The target was an ArsR family transcriptional regulator. Its binding site was largely helical, with strand and loop residues alongside, and mixed nonpolar side chains with acidic and basic ones.

Target sequence: MSFADLVTADIRLVILKALAEDQGYSANESILQEILGLFGHTVTRDRVRTELGWLEEQGLVTVGDTAGIKVARITGRGIDVSTGAARVDGIKRPRPRA

Starting minibinder, 67 residues: SLDGVSKEEKYALLRPLMKHVKKLFAIKEKNANDPEKVEAEKQKVLDEYKAKYPDYAALYEQAPNSV

Computed backbone of the complex, before any changes:
């Protein structure tokens, strides 16, 4: 697995964990971009959109569009991946919560 | 940024971080043409979260103000 693949796998986990911890289980792309920055990932809006599309194809989020802004909502399977109850190749495995 | 905070600590703070960041974005949207009010309202939000999470106040000072 390349370093770029490891970075991508980590970005995907951060997105899922952020959505899973959100009170409404959703966030727009600008929110997710900011959160990723707080976790050490400086990414473009296009990169966020790319990863949201990939996560949607896996059935882990749904992606909507509100006034030209992408909005992601996590699915039940997405929550399970965020906690480690389910596994998807290409997403970093989370550590168990303490 | 959050350089001095472990990844596990960052994950533990995600619920308040999501709330904080969403509130800052809402302030910017609501007051797009009033930058003085945006700064005043953002400071109120920061002060509120510092009071609630005093042990992690530096995380809120460094991370969300870039929006």
């Amino acid at each position: 697995m390349s370093f770029a693949d490891l970075v991508t796998a980590d970005i995907r986990l951060v997105i899922l964990k952020a959505l899973a911890e959100d009170q409404g289980y959703s966030a727009n792309e600008s929110i997710l971009q900011e959160i990723l920055g707080l976790f050490g990932h400086t990414v473009t809006r296009d990169r966020v959109r790319t990863e949201l599309g990939w996560l949607e194809e896996q059935g882990l989020v749904t992606v909507g569009d509100t006034a030209g802004i992408k909005v992601a909502r996590i699915t039940g399977r997405g929550i399970d991946v965020s906690t480690g109850a389910a596994r998807v190749d290409g997403i970093k495995r989370p550590r168990p919560r303490a | 940024s959050l350089d001095g905070v472990s990844k596990e600590e960052k994950y533990a703070l995600l619920r308040p971080l999501m709330k904080h960041v969403k509130k800052l974005f809402a302030i910017k949207e609501k007051n797009a043409n009033d930058p003085e009010k945006v700064e005043a309202e953002k400071q109120k939000v920061l002060d509120e979260y510092k009071a609630k999470y005093p042990d992690y106040a530096a995380l809120y000072e460094q991370a969300p103000n870039s929006v």

The starting binder laid helix 1 across target I31, I35 and F39, while helix 3 met target E34 and L38. Below, residues belong to the binder unless labelled as the target's. All structures and binding outcomes were model predictions, and experiments might show something different.

## Mutant 1

L2->S, K10->M and K22->D sharply lowered predicted affinity. In helix 1, K22 had formed a salt bridge with target D22, hydrogen-bonded to the target S26 backbone and packed against target A27 and I31. Aspartate kept only the target I31 contact and probably faced charge repulsion. S2 lost the loop's contact with target L38, while M10 still met target F39. The starting design remained the running best.

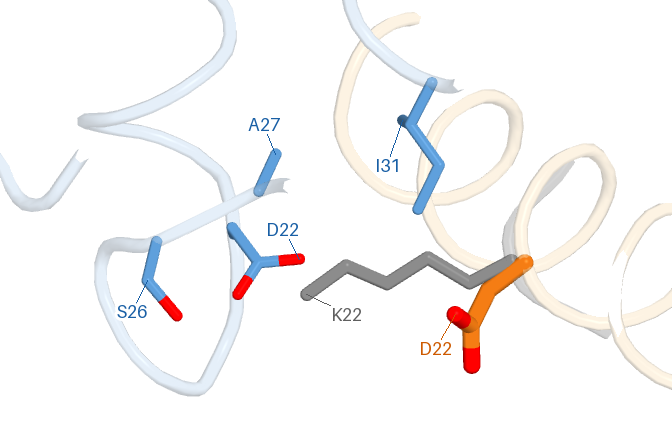
K22->D near target D22, S26, A27 and I31, with the old side chain gray, the new one orange and target residues blue. Only one of the repeated predictions is pictured each time, with dashes for its possible hydrogen bonds; only those that persist from model to model count as bonds in the text.

## Mutant 2

With K7->R, E8->D and Y11->A, the binder was predicted to rank far below the running best. These helix 1 substitutions preserved the salt bridges to target D10 and R95. However, Y11 had rested against target K17 and F39, and alanine only grazed the latter, making the missing ring the likeliest cause.

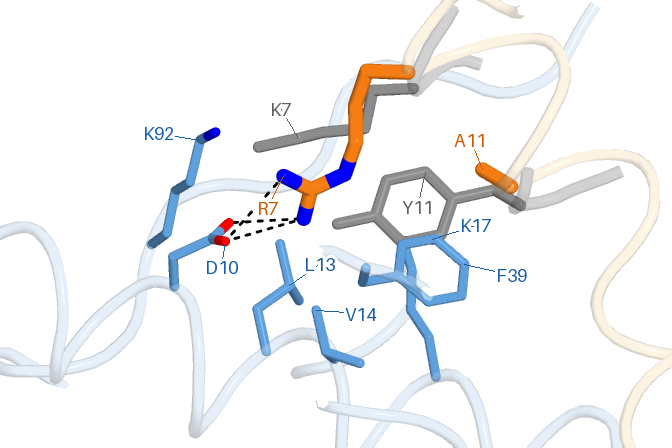
K7->R and Y11->A near target D10, K17, F39 and K92.

## Mutant 3

In predicted binding, E8->D, R15->K and F25->L made the binder inferior to the running best. Position 8 lost its salt bridge to target R95, and S66 its hydrogen bond to target E34, either of which may have mattered. L25 still packed against target S30 and I31, and position 15 stayed peripheral.

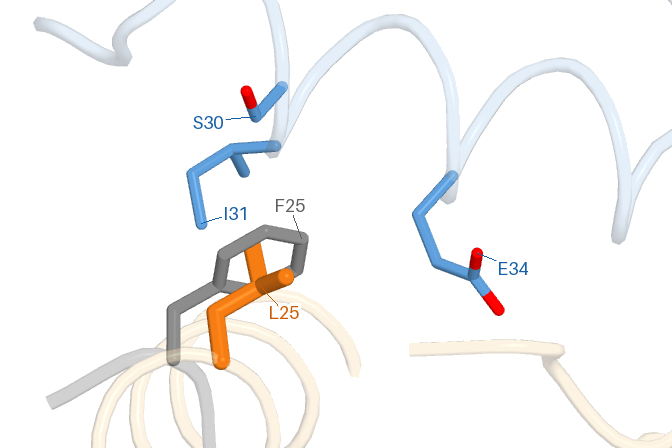
F25->L near target S30, I31 and E34.

## Mutant 4

For R15->Q, F25->L and A63->L, computed binding held about level, and the substitutions were not kept. Q15 reached target Q23, L25 retained its partners, and L63 in helix 3 touched target E34 as well as L38. K10 also gained a hydrogen bond to the target L38 backbone, but the added contacts brought no clear net benefit.

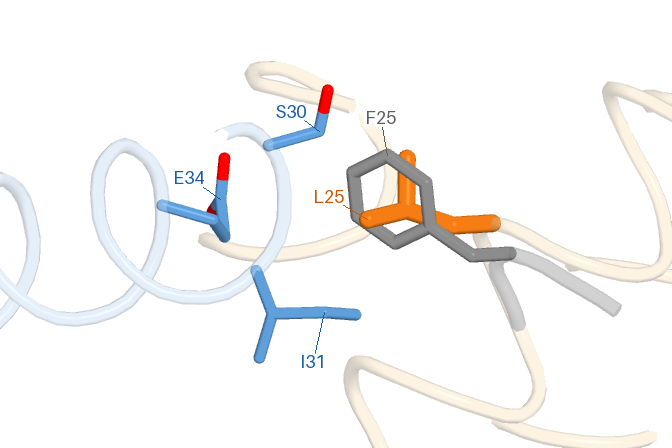
F25->L beside target S30, I31 and E34.

## Mutant 5

In the K7->R, L14->F and K22->N mutant, the modelled hold on the target was far weaker, and the binder could not be placed reliably. L14 had nestled among target K17, A18, E21 and F39, where a rigid ring may fit poorly. Neutral asparagine also could not replace the salt bridge to target D22.

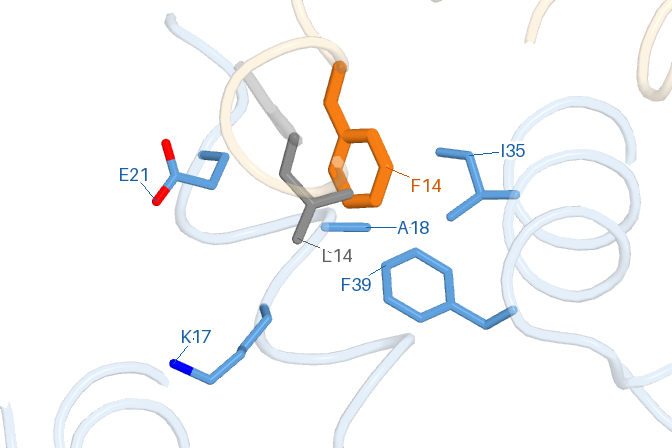
L14->F among target K17, A18, E21 and F39.

## Mutant 6

L14->F, R15->Q and K22->R sent predicted affinity steeply down and left the binding geometry uncertain. Keeping a positive charge at position 22 was thus insufficient in this combination. The recurrence of F14 suggested a poor fit, although its effect was not isolated.

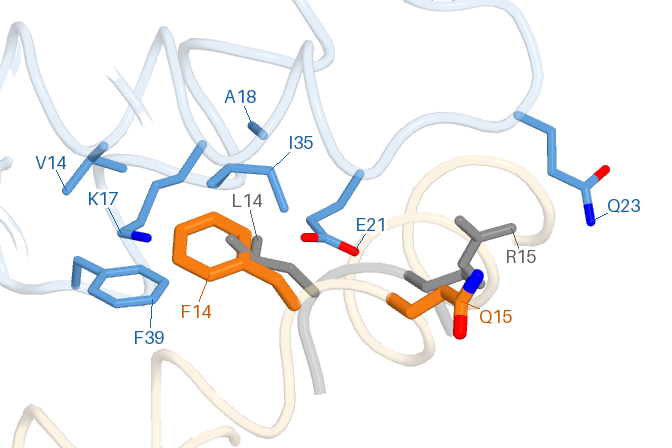
L14->F and R15->Q near target K17, A18, E21 and Q23.

## Mutant 7

With Y11->S, R15->K and F25->L, the predicted ranking fell far below the running best. Serine lost the tyrosine's packing against target K17 and scarcely reached target F39, while K22 lost contact with target A27. Positions 15 and 25 kept their partners, again suggesting a need for the ring at position 11.

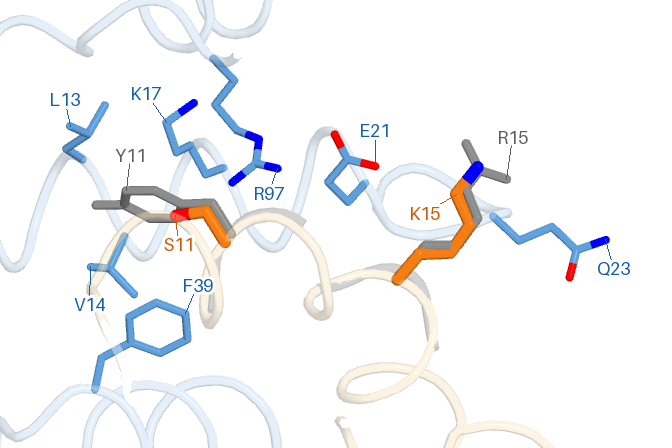
Y11->S and R15->K near target K17, E21 and F39.

## Mutant 8

In terms of computed binding, Y11->M, M18->D and S66->T left the binder far inferior to the running best. No dependable complex emerged. M18 had lain against target A18, D22, I31 and I35, so aspartate there would plausibly bury a charge beside another acid. Removing the Y11 ring may have added to the cost.

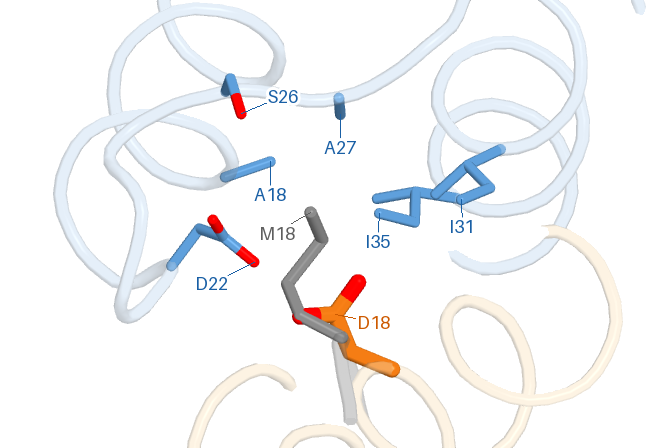
M18->D among target A18, D22, I31 and I35.

## Mutant 9

For L2->I, K7->R and A63->V, predicted binding improved greatly, and this mutant became the running best. R7 kept the salt bridge to target D10 and, though still near the positive target K92, added packing and a backbone hydrogen bond with target F39. Arginine's branched end suits such simultaneous interactions.

V63 gained contact with target E34. I2 had no stable hold on target L38, but Q62 now packed there and K10 hydrogen-bonded to that residue's backbone. No single substitution could be credited.

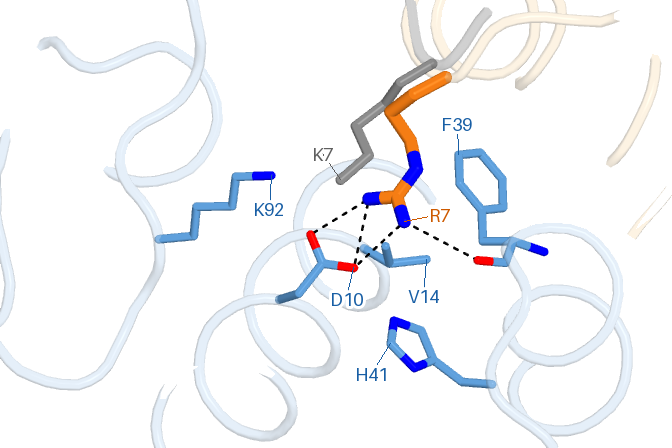
K7->R near target D10, F39 and K92.

## Mutant 10

In the E8->D, L14->E and K22->Y mutant, the predicted hold was far weaker than that of the new running best, with no reliable bound arrangement. Glutamate would put an acid in leucine's place beside target E21, and tyrosine lacked the charge to pair with target D22. Both were plausible penalties.

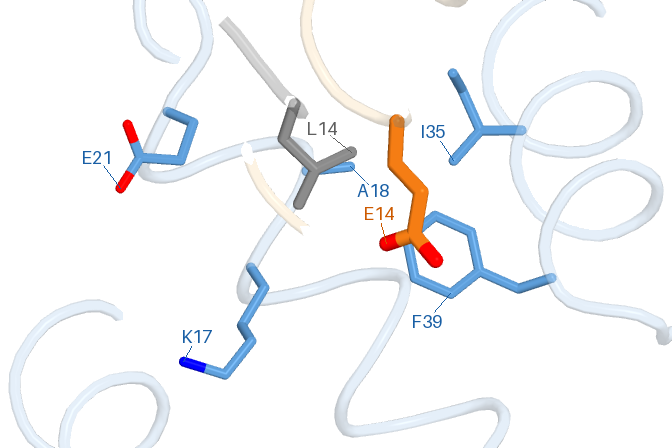
L14->E laid onto the earlier design's pose, near target K17, A18, E21 and F39.

## Mutant 11

E8->D, Y60->F and Q62->H raised predicted affinity, and all were carried forward. In the running best, E8 had merely packed against target R95, whereas the shorter D8 formed a salt bridge. In helix 3, position 60 still had no lasting target contact, H62 only brushed target L38, and V63 lost target E34. Meanwhile, I2 and L17 settled against target L38, and Y11 reached target V14. The gain may have reflected the salt bridge, this repacking or both.

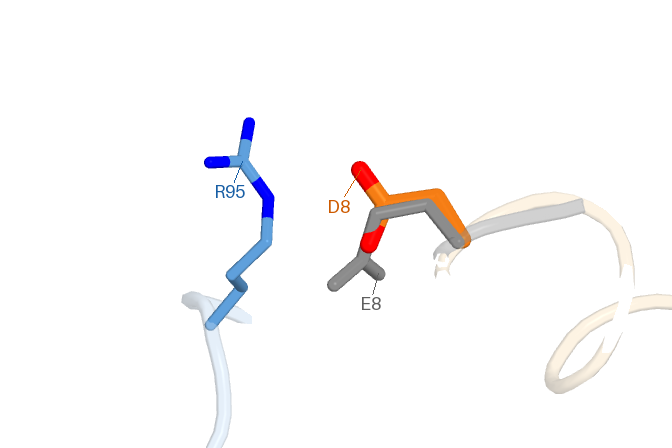
E8->D beside target R95.

## Mutant 12

With M18->I, F25->Q and V67->K, the binder was predicted to rank below the running best. Branched I18 lost methionine's reach to target I31, and Q25 exchanged packing against target S30 and E34 for a hydrogen bond to target N28. Positions 66 and 67 both let go of target E34. The new bond apparently did not offset these losses.

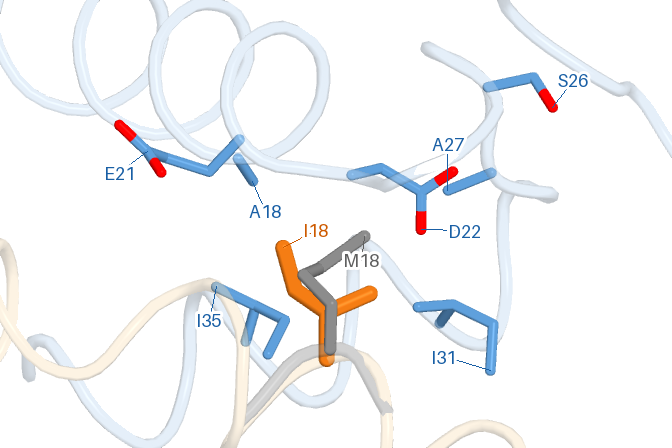
M18->I among target A18, D22, I31 and I35.

## Mutant 13

In modelled binding, L14->S, L17->K and V21->T made the binder far inferior to the running best. Serine gave up leucine's packing and only skimmed the target. K17 left target L38 for target I35 and a salt bridge with target E34, while T21 kept only target I31. S66 also lost its hydrogen bond. A more polar helix face probably suited this nonpolar patch poorly.

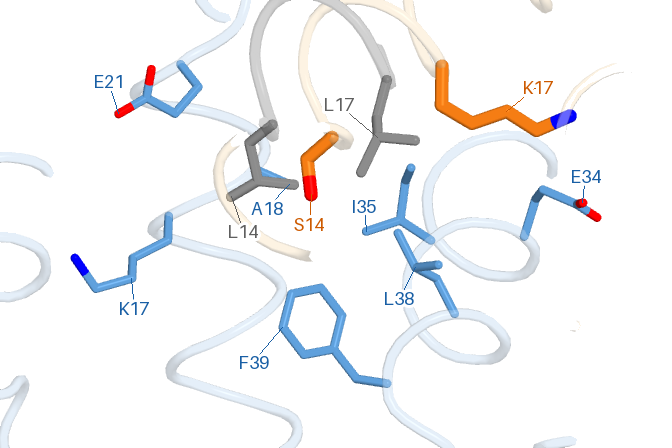
L14->S and L17->K near target A18, E34, I35, L38 and F39.

## Mutant 14

For L14->A, R15->L and H62->F, computed binding worsened greatly, and the binder's placement was uncertain. R15 and H62 had made only glancing contacts, so the likeliest cause was that alanine could not fill the space L14 had occupied between target A18 and F39.

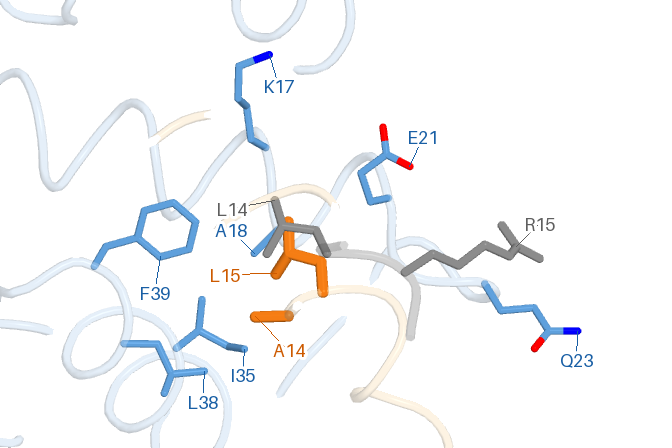
L14->A and R15->L laid onto the earlier design's pose, near target A18, E21, Q23 and F39.

## Mutant 15

In the D8->Y, Y11->E and L14->N mutant, the expected hold on the target was far weaker. The new contacts could not be assigned with confidence. The substitutions removed the acid paired with target R95 and made two side chains that had covered target F39 more polar, which presumably undermined the interface.

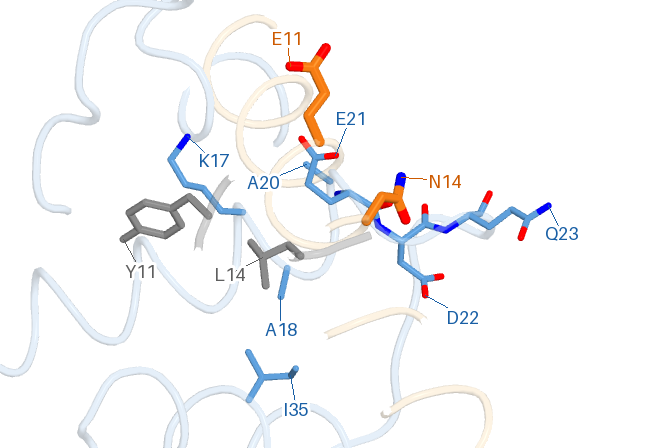
L14->N and Y11->E laid onto the earlier design's pose, near target K17, A18 and E21.

## Mutant 16

Y11->D, M18->R and F25->L greatly reduced predicted affinity and yielded no trustworthy complex. Arginine might in principle have paired with target D22, but it would also have faced the nonpolar target I31 and I35. Charges at packing positions 11 and 18 were likelier causes than L25, which mutant 4 had tolerated.

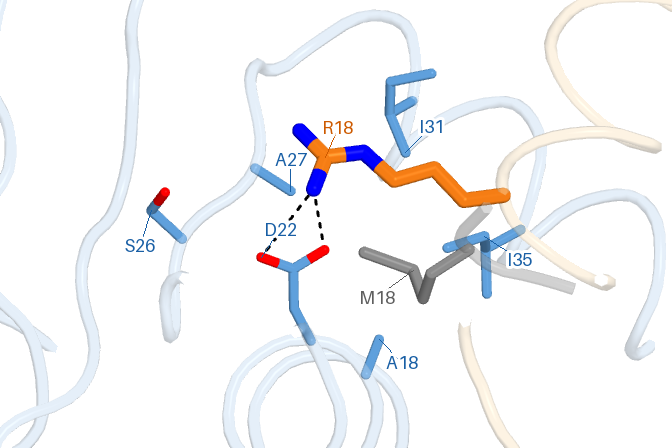
M18->R among target A18, D22, I31 and I35.

## Mutant 17

With R7->H, D8->Q and L17->Y, the computed ranking dropped far below the running best. H7 lay against target F39 without arginine's hydrogen bond or its salt bridge to target D10, and Q8 disengaged from target R95. Y17 gained a hydrogen bond to target E34 and packing against target I35, apparently too little to replace the charge pairs.

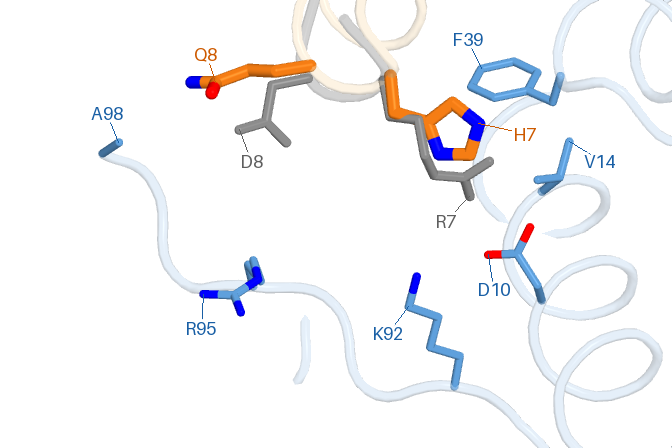
R7->H and D8->Q near target D10, F39, K92 and R95.

## Mutant 18

In predicted binding, V5->I, V63->A and P64->F made the binder superior to the running best, and all were kept. Neither loop position 5 nor helix 3 position 64 engaged the target consistently before or after. The restored A63 only grazed target E34 and L38, where valine had packed against the latter. These contacts did not explain the gain.

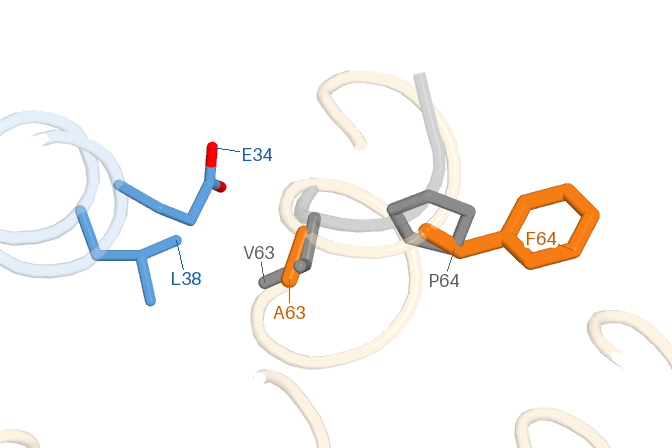
V63->A and P64->F near target E34 and L38.

## The final design

Mutant 18 was the overall best and was predicted to bind far better than the start. It carried L2->I, V5->I, K7->R, E8->D, Y60->F, Q62->H and P64->F, and its interface was modelled with confidence.

Final sequence: SIDGISRDEKYALLRPLMKHVKKLFAIKEKNANDPEKVEAEKQKVLDEYKAKYPDYAALFEHAFNSV

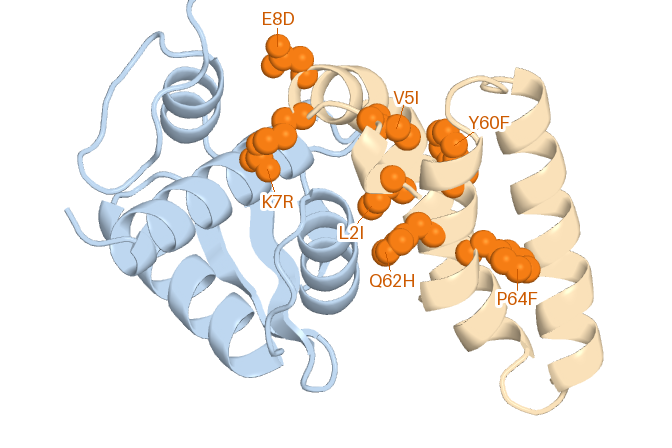
The final complex, with the target pale blue, the binder pale orange and side chains that differ from the start as orange spheres.

## What the target favored

The predictions favored a nonpolar face on helix 1: aromatic Y11 against target K17 and F39, leucine at position 14 beside target A18, and flexible M18 reaching target I31 and I35. L17, V21 and F25 extended this face. Complementary charges bordered it, with R7, D8 and K22 pairing with target D10, R95 and D22, respectively. Helix 3 accepted more variation, although every improved design kept the hydrogen bond from S66 to target E34.

Because substitutions came in groups, preferences at individual positions remained inferences. The predictions disfavored small or charged replacements for Y11, smaller, bulkier or polar replacements for L14, either charge at position 18, and removal of the bordering salt bridges.